Student: The target is a UspA domain-containing protein from Bacteroidota, possibly just one domain of it: MRSDGAIVVLSEQSEASAAALLFADTIGKNIKRTVVPIVIGGQQSKVSNVAEIGAFVDNFESAMLVFDLRDIRKIQTYLSACRNIRIPYCFVKPEQTVDFKKIAVPISMLIEDKEKGPFASMFGRFFSSEITVFEPNDYGSKAKKNSQAICTLFDSFHLSYQIRKGRKNSFGIEFEVAISAHEQSYGLVIVSASREYGLDDIIFGCKEKKIIKKAQVPIMLINPRADLYTLCD

The starting design is an 83-residue minibinder: SPLRDTPENRAALQRLVDEIRRIVARHGMAVEVNASLDGSLPPFSEDEEGEPSEAYYRTEGRLWKLSIRFEGNEVTINVNLIQ

How does it sit?

Tutor: Its first helix and neighbouring strands cover the target's hydrophobic L199, I202, I203 and F204. Its second strand runs along the target helix bearing R73, Q76 and T77, and the binder's E51 forms a salt bridge with the target's K213. Every structure and binding effect here is computed by a predictive model, not measured.

Student: Is there any binding penalty from E48->D?

Tutor: None is predicted, and no bonus either. This binder loop position makes no lasting target contact with either acid, so the starting design stays.

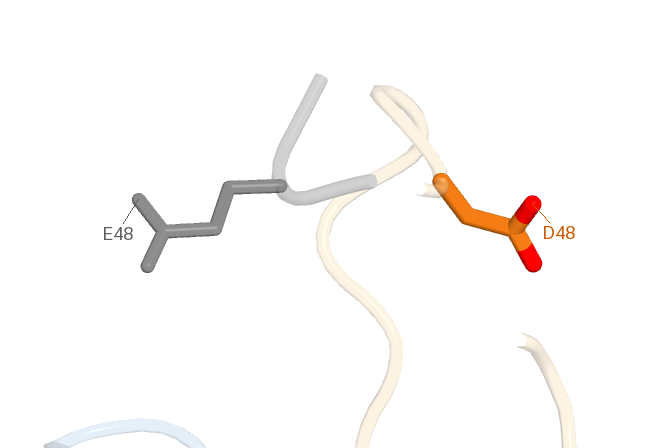
E48->D with the old binder overlaid on the new pose, old side chain gray and new orange; target residues would be blue, but none is near enough. The close-ups each come from a single predicted structure, whose polar contacts are dashed; only those that persist from model to model count as bonds in the text.

Student: Would the mutant E48->D + E54->L + L63->D + I68->V outcompete the starting design?

Tutor: No, plausibly it would lose, and the model cannot place it reliably. Before, the binder's E54 hydrogen-bonds through its backbone to the target's T77, L63 grazes the target's A51, and I68 rests on I202 and I203. Since E48->D alone is neutral, suspicion falls on the other replacements, but we cannot separate them.

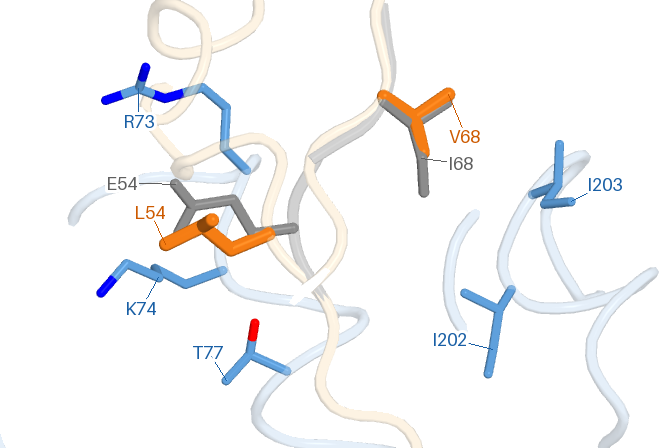
E54->L and I68->V overlaid on the earlier pose, with target R73, K74, T77, I202 and I203.

Student: How would you rate V24->Y?

Tutor: Very harmful to predicted binding, with no dependable pose. V24, in the binder's first helix, sits against the target's F204. Tyrosine is probably too bulky for that space.

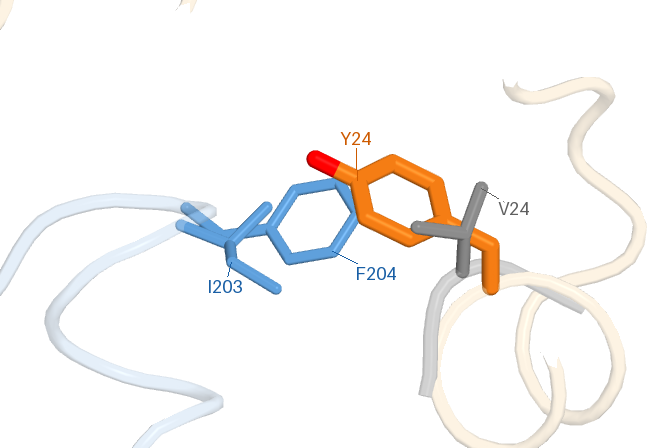
V24->Y overlaid on the earlier pose, with target I203 and F204.

Student: Does E48->Y carry a penalty?

Tutor: Neither a penalty nor a bonus is expected. Like the acids, the aromatic ring finds no steady partner on the target.

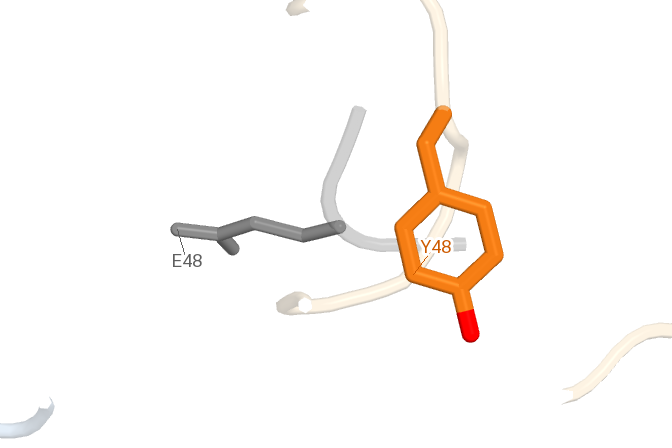
E48->Y with the old binder overlaid on the new pose, and no target residue near enough to draw.

Student: Would L66->R beat the starting design?

Tutor: No, it is predicted to lose badly, and its placement becomes uncertain. L66, on the binder's third strand, only brushes the target's L199 and I202. Still, a long, charged side chain may fit poorly beside that greasy surface, or disturb the binder's own packing.

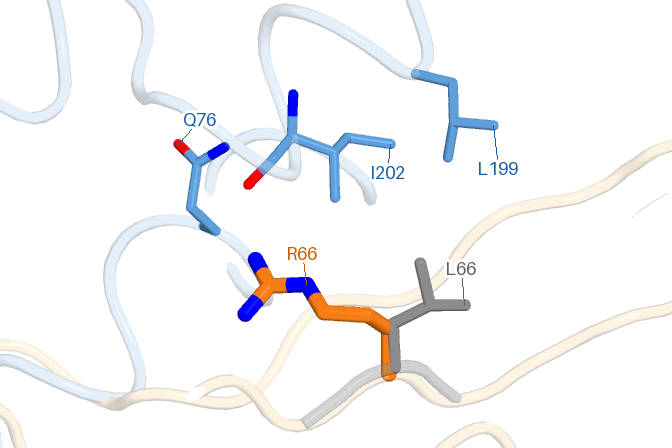
L66->R overlaid on the earlier pose, with target Q76, L199 and I202.

Student: What is your rating of M29->K?

Tutor: Strongly beneficial in the prediction, making this the best design so far. Both side chains lie against the target's F204 from a binder loop, and the binder's E54 gains contact with the target's K74. Lysine may offer its hydrocarbon stem to the ring while its charge stays in water, though the contacts hardly explain so large a gain.

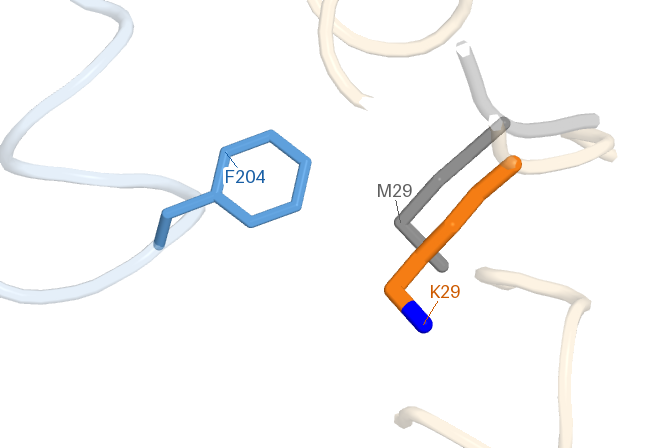
M29->K beside target F204.

Student: Is there a cost to E19->D?

Tutor: None is predicted, nor any benefit. The shorter acid on the first helix nearly loses the target's L199, while the binder's A55 and Y56 pick up the target's I202 and A51. We keep E19.

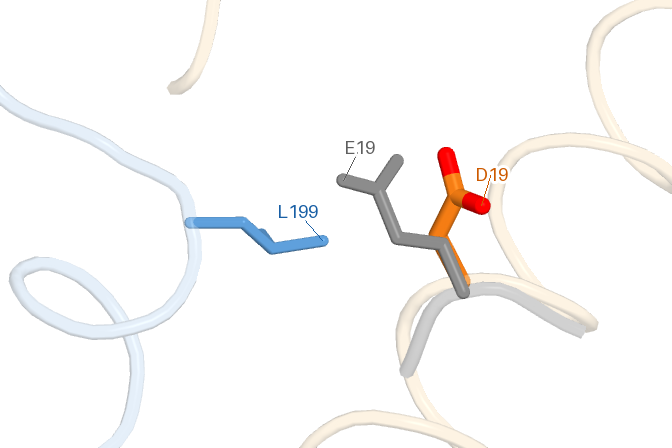
E19->D beside target L199.

Student: Would E46->D + P52->K + S53->D + F70->H outcompete the best design so far?

Tutor: Yes, plausibly it would, and we carry it all forward. In a binder loop, D46 keeps the salt bridge to the target's R73 without E46's closeness to the like-charged D71. On the second strand, K52 leans on R73 as proline does, and D53 turns serine's hydrogen bond with the target's K209 into a salt bridge. On the third strand, H70 retains phenylalanine's contacts with the target's I203 and F204 and adds a hydrogen bond to I203's backbone. This mutant alone cannot apportion the credit.

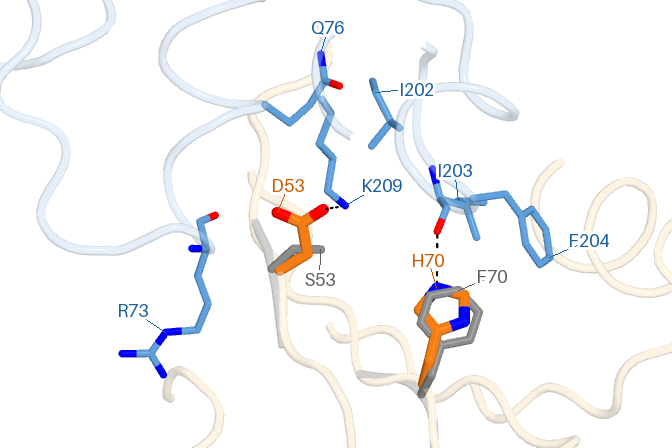
S53->D and F70->H with target R73, Q76, I202, I203, F204 and K209.

Student: How does K52->R rate?

Tutor: Harmful to binding, most likely. Arginine still touches the target's R73 but brings its positive charge close, and the binder's H27 loses a hydrogen bond to the target's D200. Lysine is positive too, so where the charge ends up probably matters.

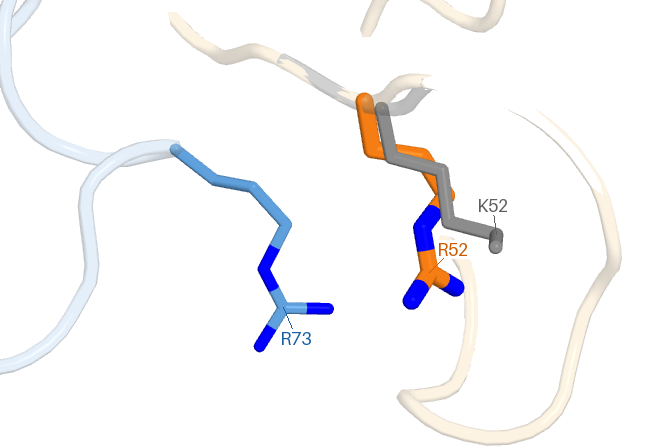
K52->R beside target R73.

Student: Any penalty from D53->I?

Tutor: Yes, a large predicted penalty. Isoleucine settles against the target's Q76 but cannot pair with K209. The binder's E51 picks up K209, apparently without compensating, and the H27 bond to the target's D200 disappears.

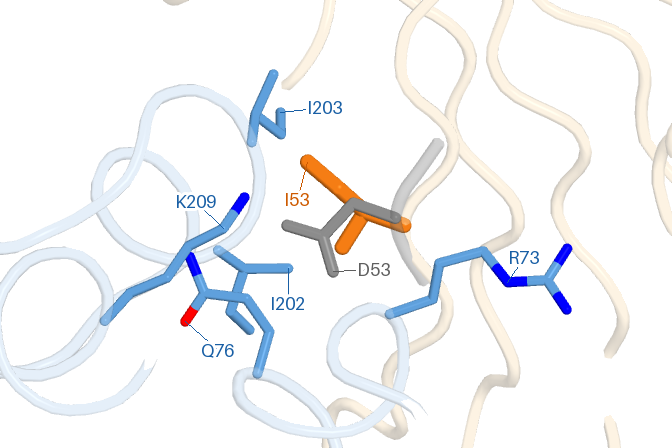
D53->I with target R73, Q76, I202, I203 and K209.

Student: Would going back with K29->M beat the best design so far?

Tutor: No, plausibly it would lose. Methionine still meets the target's F204, but the binder's V24 loses that ring and H27 loses D200, although E54 gains a salt bridge to the target's K74. Lysine is thus favored in both backgrounds, perhaps because it helps seat the neighbouring helix.

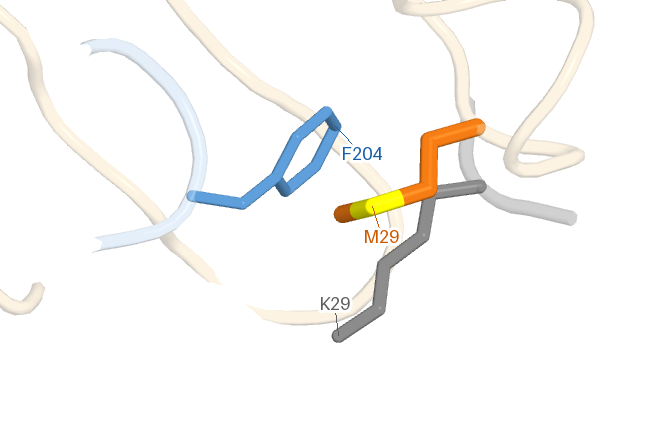
K29->M beside target F204.

Student: How do you rate S67->D?

Tutor: Beneficial, most likely, and it becomes the best design so far. Neither residue at this third-strand position makes steady target contact. However, the binder's E54 gains a salt bridge to the target's K74 and a hydrogen bond to T77. The effect seems indirect, and its cause is unclear.

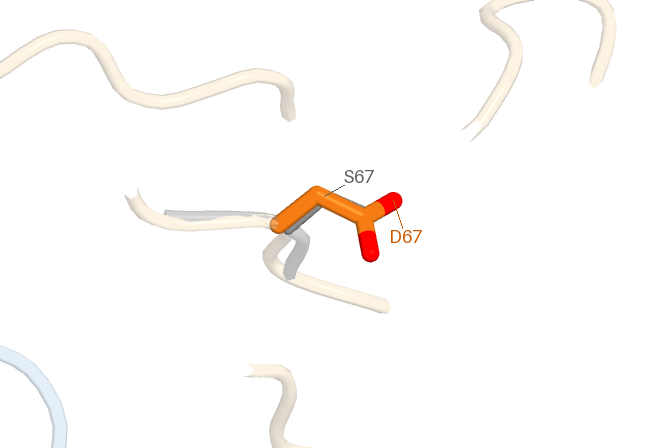
S67->D, with no target residue near enough to draw.

Student: Does D53->N cost anything?

Tutor: Yes, the modelled penalty is heavy. Asparagine has nearly the same shape and hydrogen-bonds to the target's K209, but the salt bridge is gone, and the binder's E51 again turns to K209. Together with the isoleucine result, this suggests that the negative charge itself matters here.

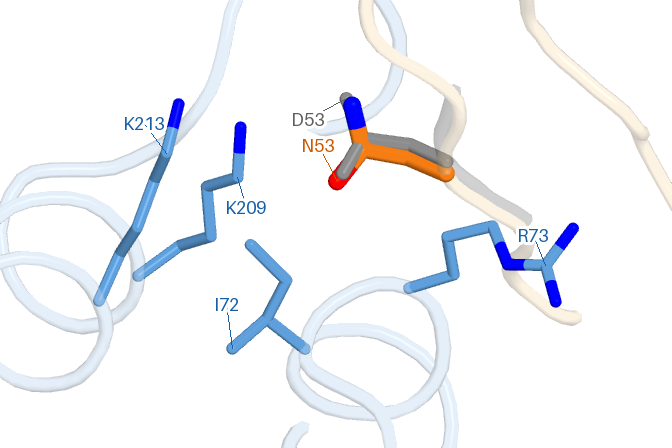
D53->N with target I72, R73, K209 and K213.

Student: Would D46->N outcompete the best design so far?

Tutor: Plausibly not; they look evenly matched, so D46 stays. The salt bridge to the target's R73 becomes a hydrogen bond, which seems sufficient from this loop. The same chemistry can have very different value at different positions.

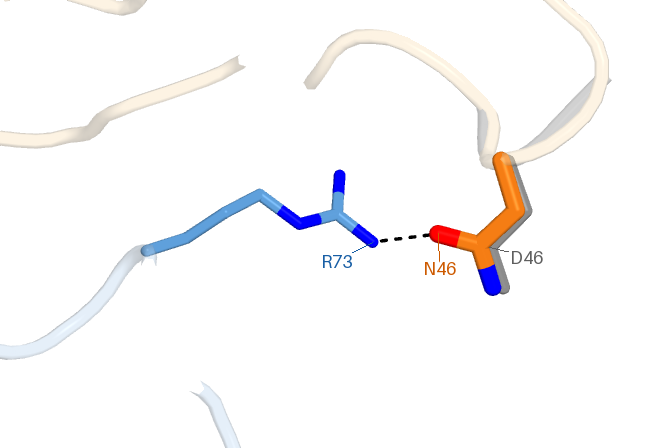
D46->N beside target R73.

Student: What about the rating for A30->T?

Tutor: Neutral for binding, most likely. This position on the binder's first strand has no persistent target contact either way, and we keep alanine.

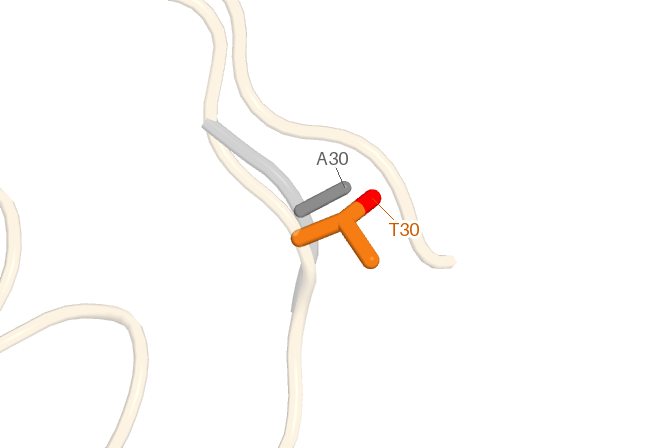
A30->T, with no target residue near enough to draw.

Student: Is there a penalty from A55->G?

Tutor: None is expected, and no bonus. Alanine on the second strand nestles against the target's Q76 and I202, whereas glycine only skims T77 and I202. That methyl group appears dispensable, but with nothing gained, A55 stays.

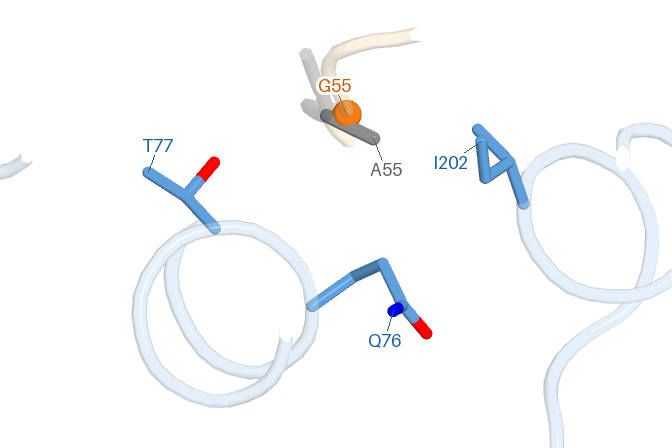
A55->G with target Q76, T77 and I202.

Student: Would I77->N win against the best design so far?

Tutor: No, it is predicted to lose by a wide margin. The binder's I77, on its fourth strand, presses against the target's I203, and asparagine gives up that contact. The binder's I20 and I68 also lose L199 and I202, suggesting that a polar residue here loosens the wider hydrophobic cluster.

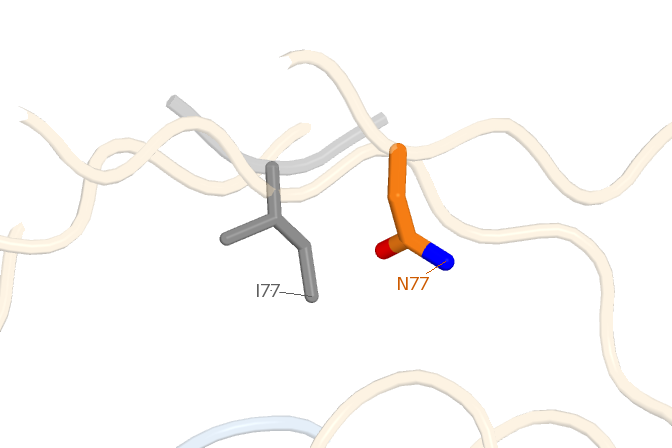
I77->N with the old binder overlaid on the new pose, and no target residue near enough to draw.

Student: How would you rate I23->D + V24->F + E51->D + L66->W?

Tutor: Very harmful, most likely. The binder's D23 loses isoleucine's contact with the target's F204 and puts a negative charge beside D200. D51 scarcely reaches the target's K213, giving up a salt bridge. F24 and W66 touch more of the hydrophobic patch, yet the binder's I20 loses L199 and I203, and Y57 loses L199. Repulsion and crowding are both plausible, but no single replacement can be blamed.

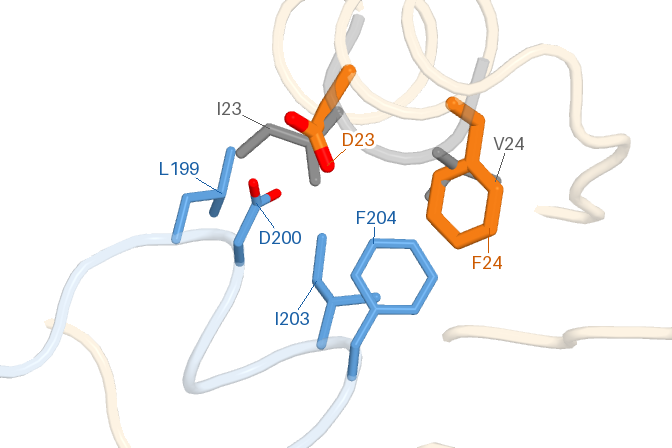
I23->D and V24->F with target L199, D200, I203 and F204.

Student: Which design is best overall?

Tutor: The one carrying M29->K + E46->D + P52->K + S53->D + S67->D + F70->H. It is predicted to bind far better than the start, with a confidently modelled interface. Its sequence is: SPLRDTPENRAALQRLVDEIRRIVARHGKAVEVNASLDGSLPPFSDDEEGEKDEAYYRTEGRLWKLDIRHEGNEVTINVNLIQ

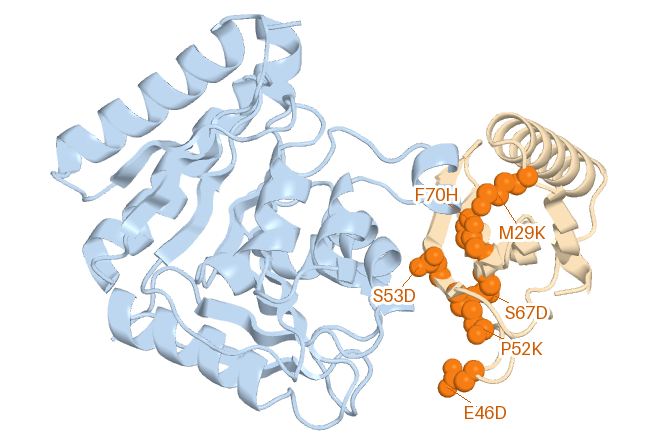
The final complex, target pale blue and binder pale orange, with side chains that differ from the start as orange spheres.

Student: So what does this target want from a binder?

Tutor: The predictions favor a snug hydrophobic cover over the target's L199, I202, I203 and F204, supplied by the binder's I20, I23, V24, Y57, I68, V75 and I77. At its edge, they prefer lysine to methionine at binder position 29, and accommodate H70, whose ring both packs and hydrogen-bonds, though its contribution is never isolated.

They also favor acids facing the target's basic residues, most clearly D53 opposite K209. The binder's E51 and E54 pair with K213 and K74, while position 46 can meet R73 with either aspartate or asparagine. D67 appears to help indirectly, and positions 19, 30, 48 and 55 tolerate the replacements tried.

They argue against removing the charge at binder position 53, placing arginine at 52 beside the target's R73, enlarging V24 to tyrosine, or putting charged or polar side chains like R66 and N77 into the hydrophobic cluster.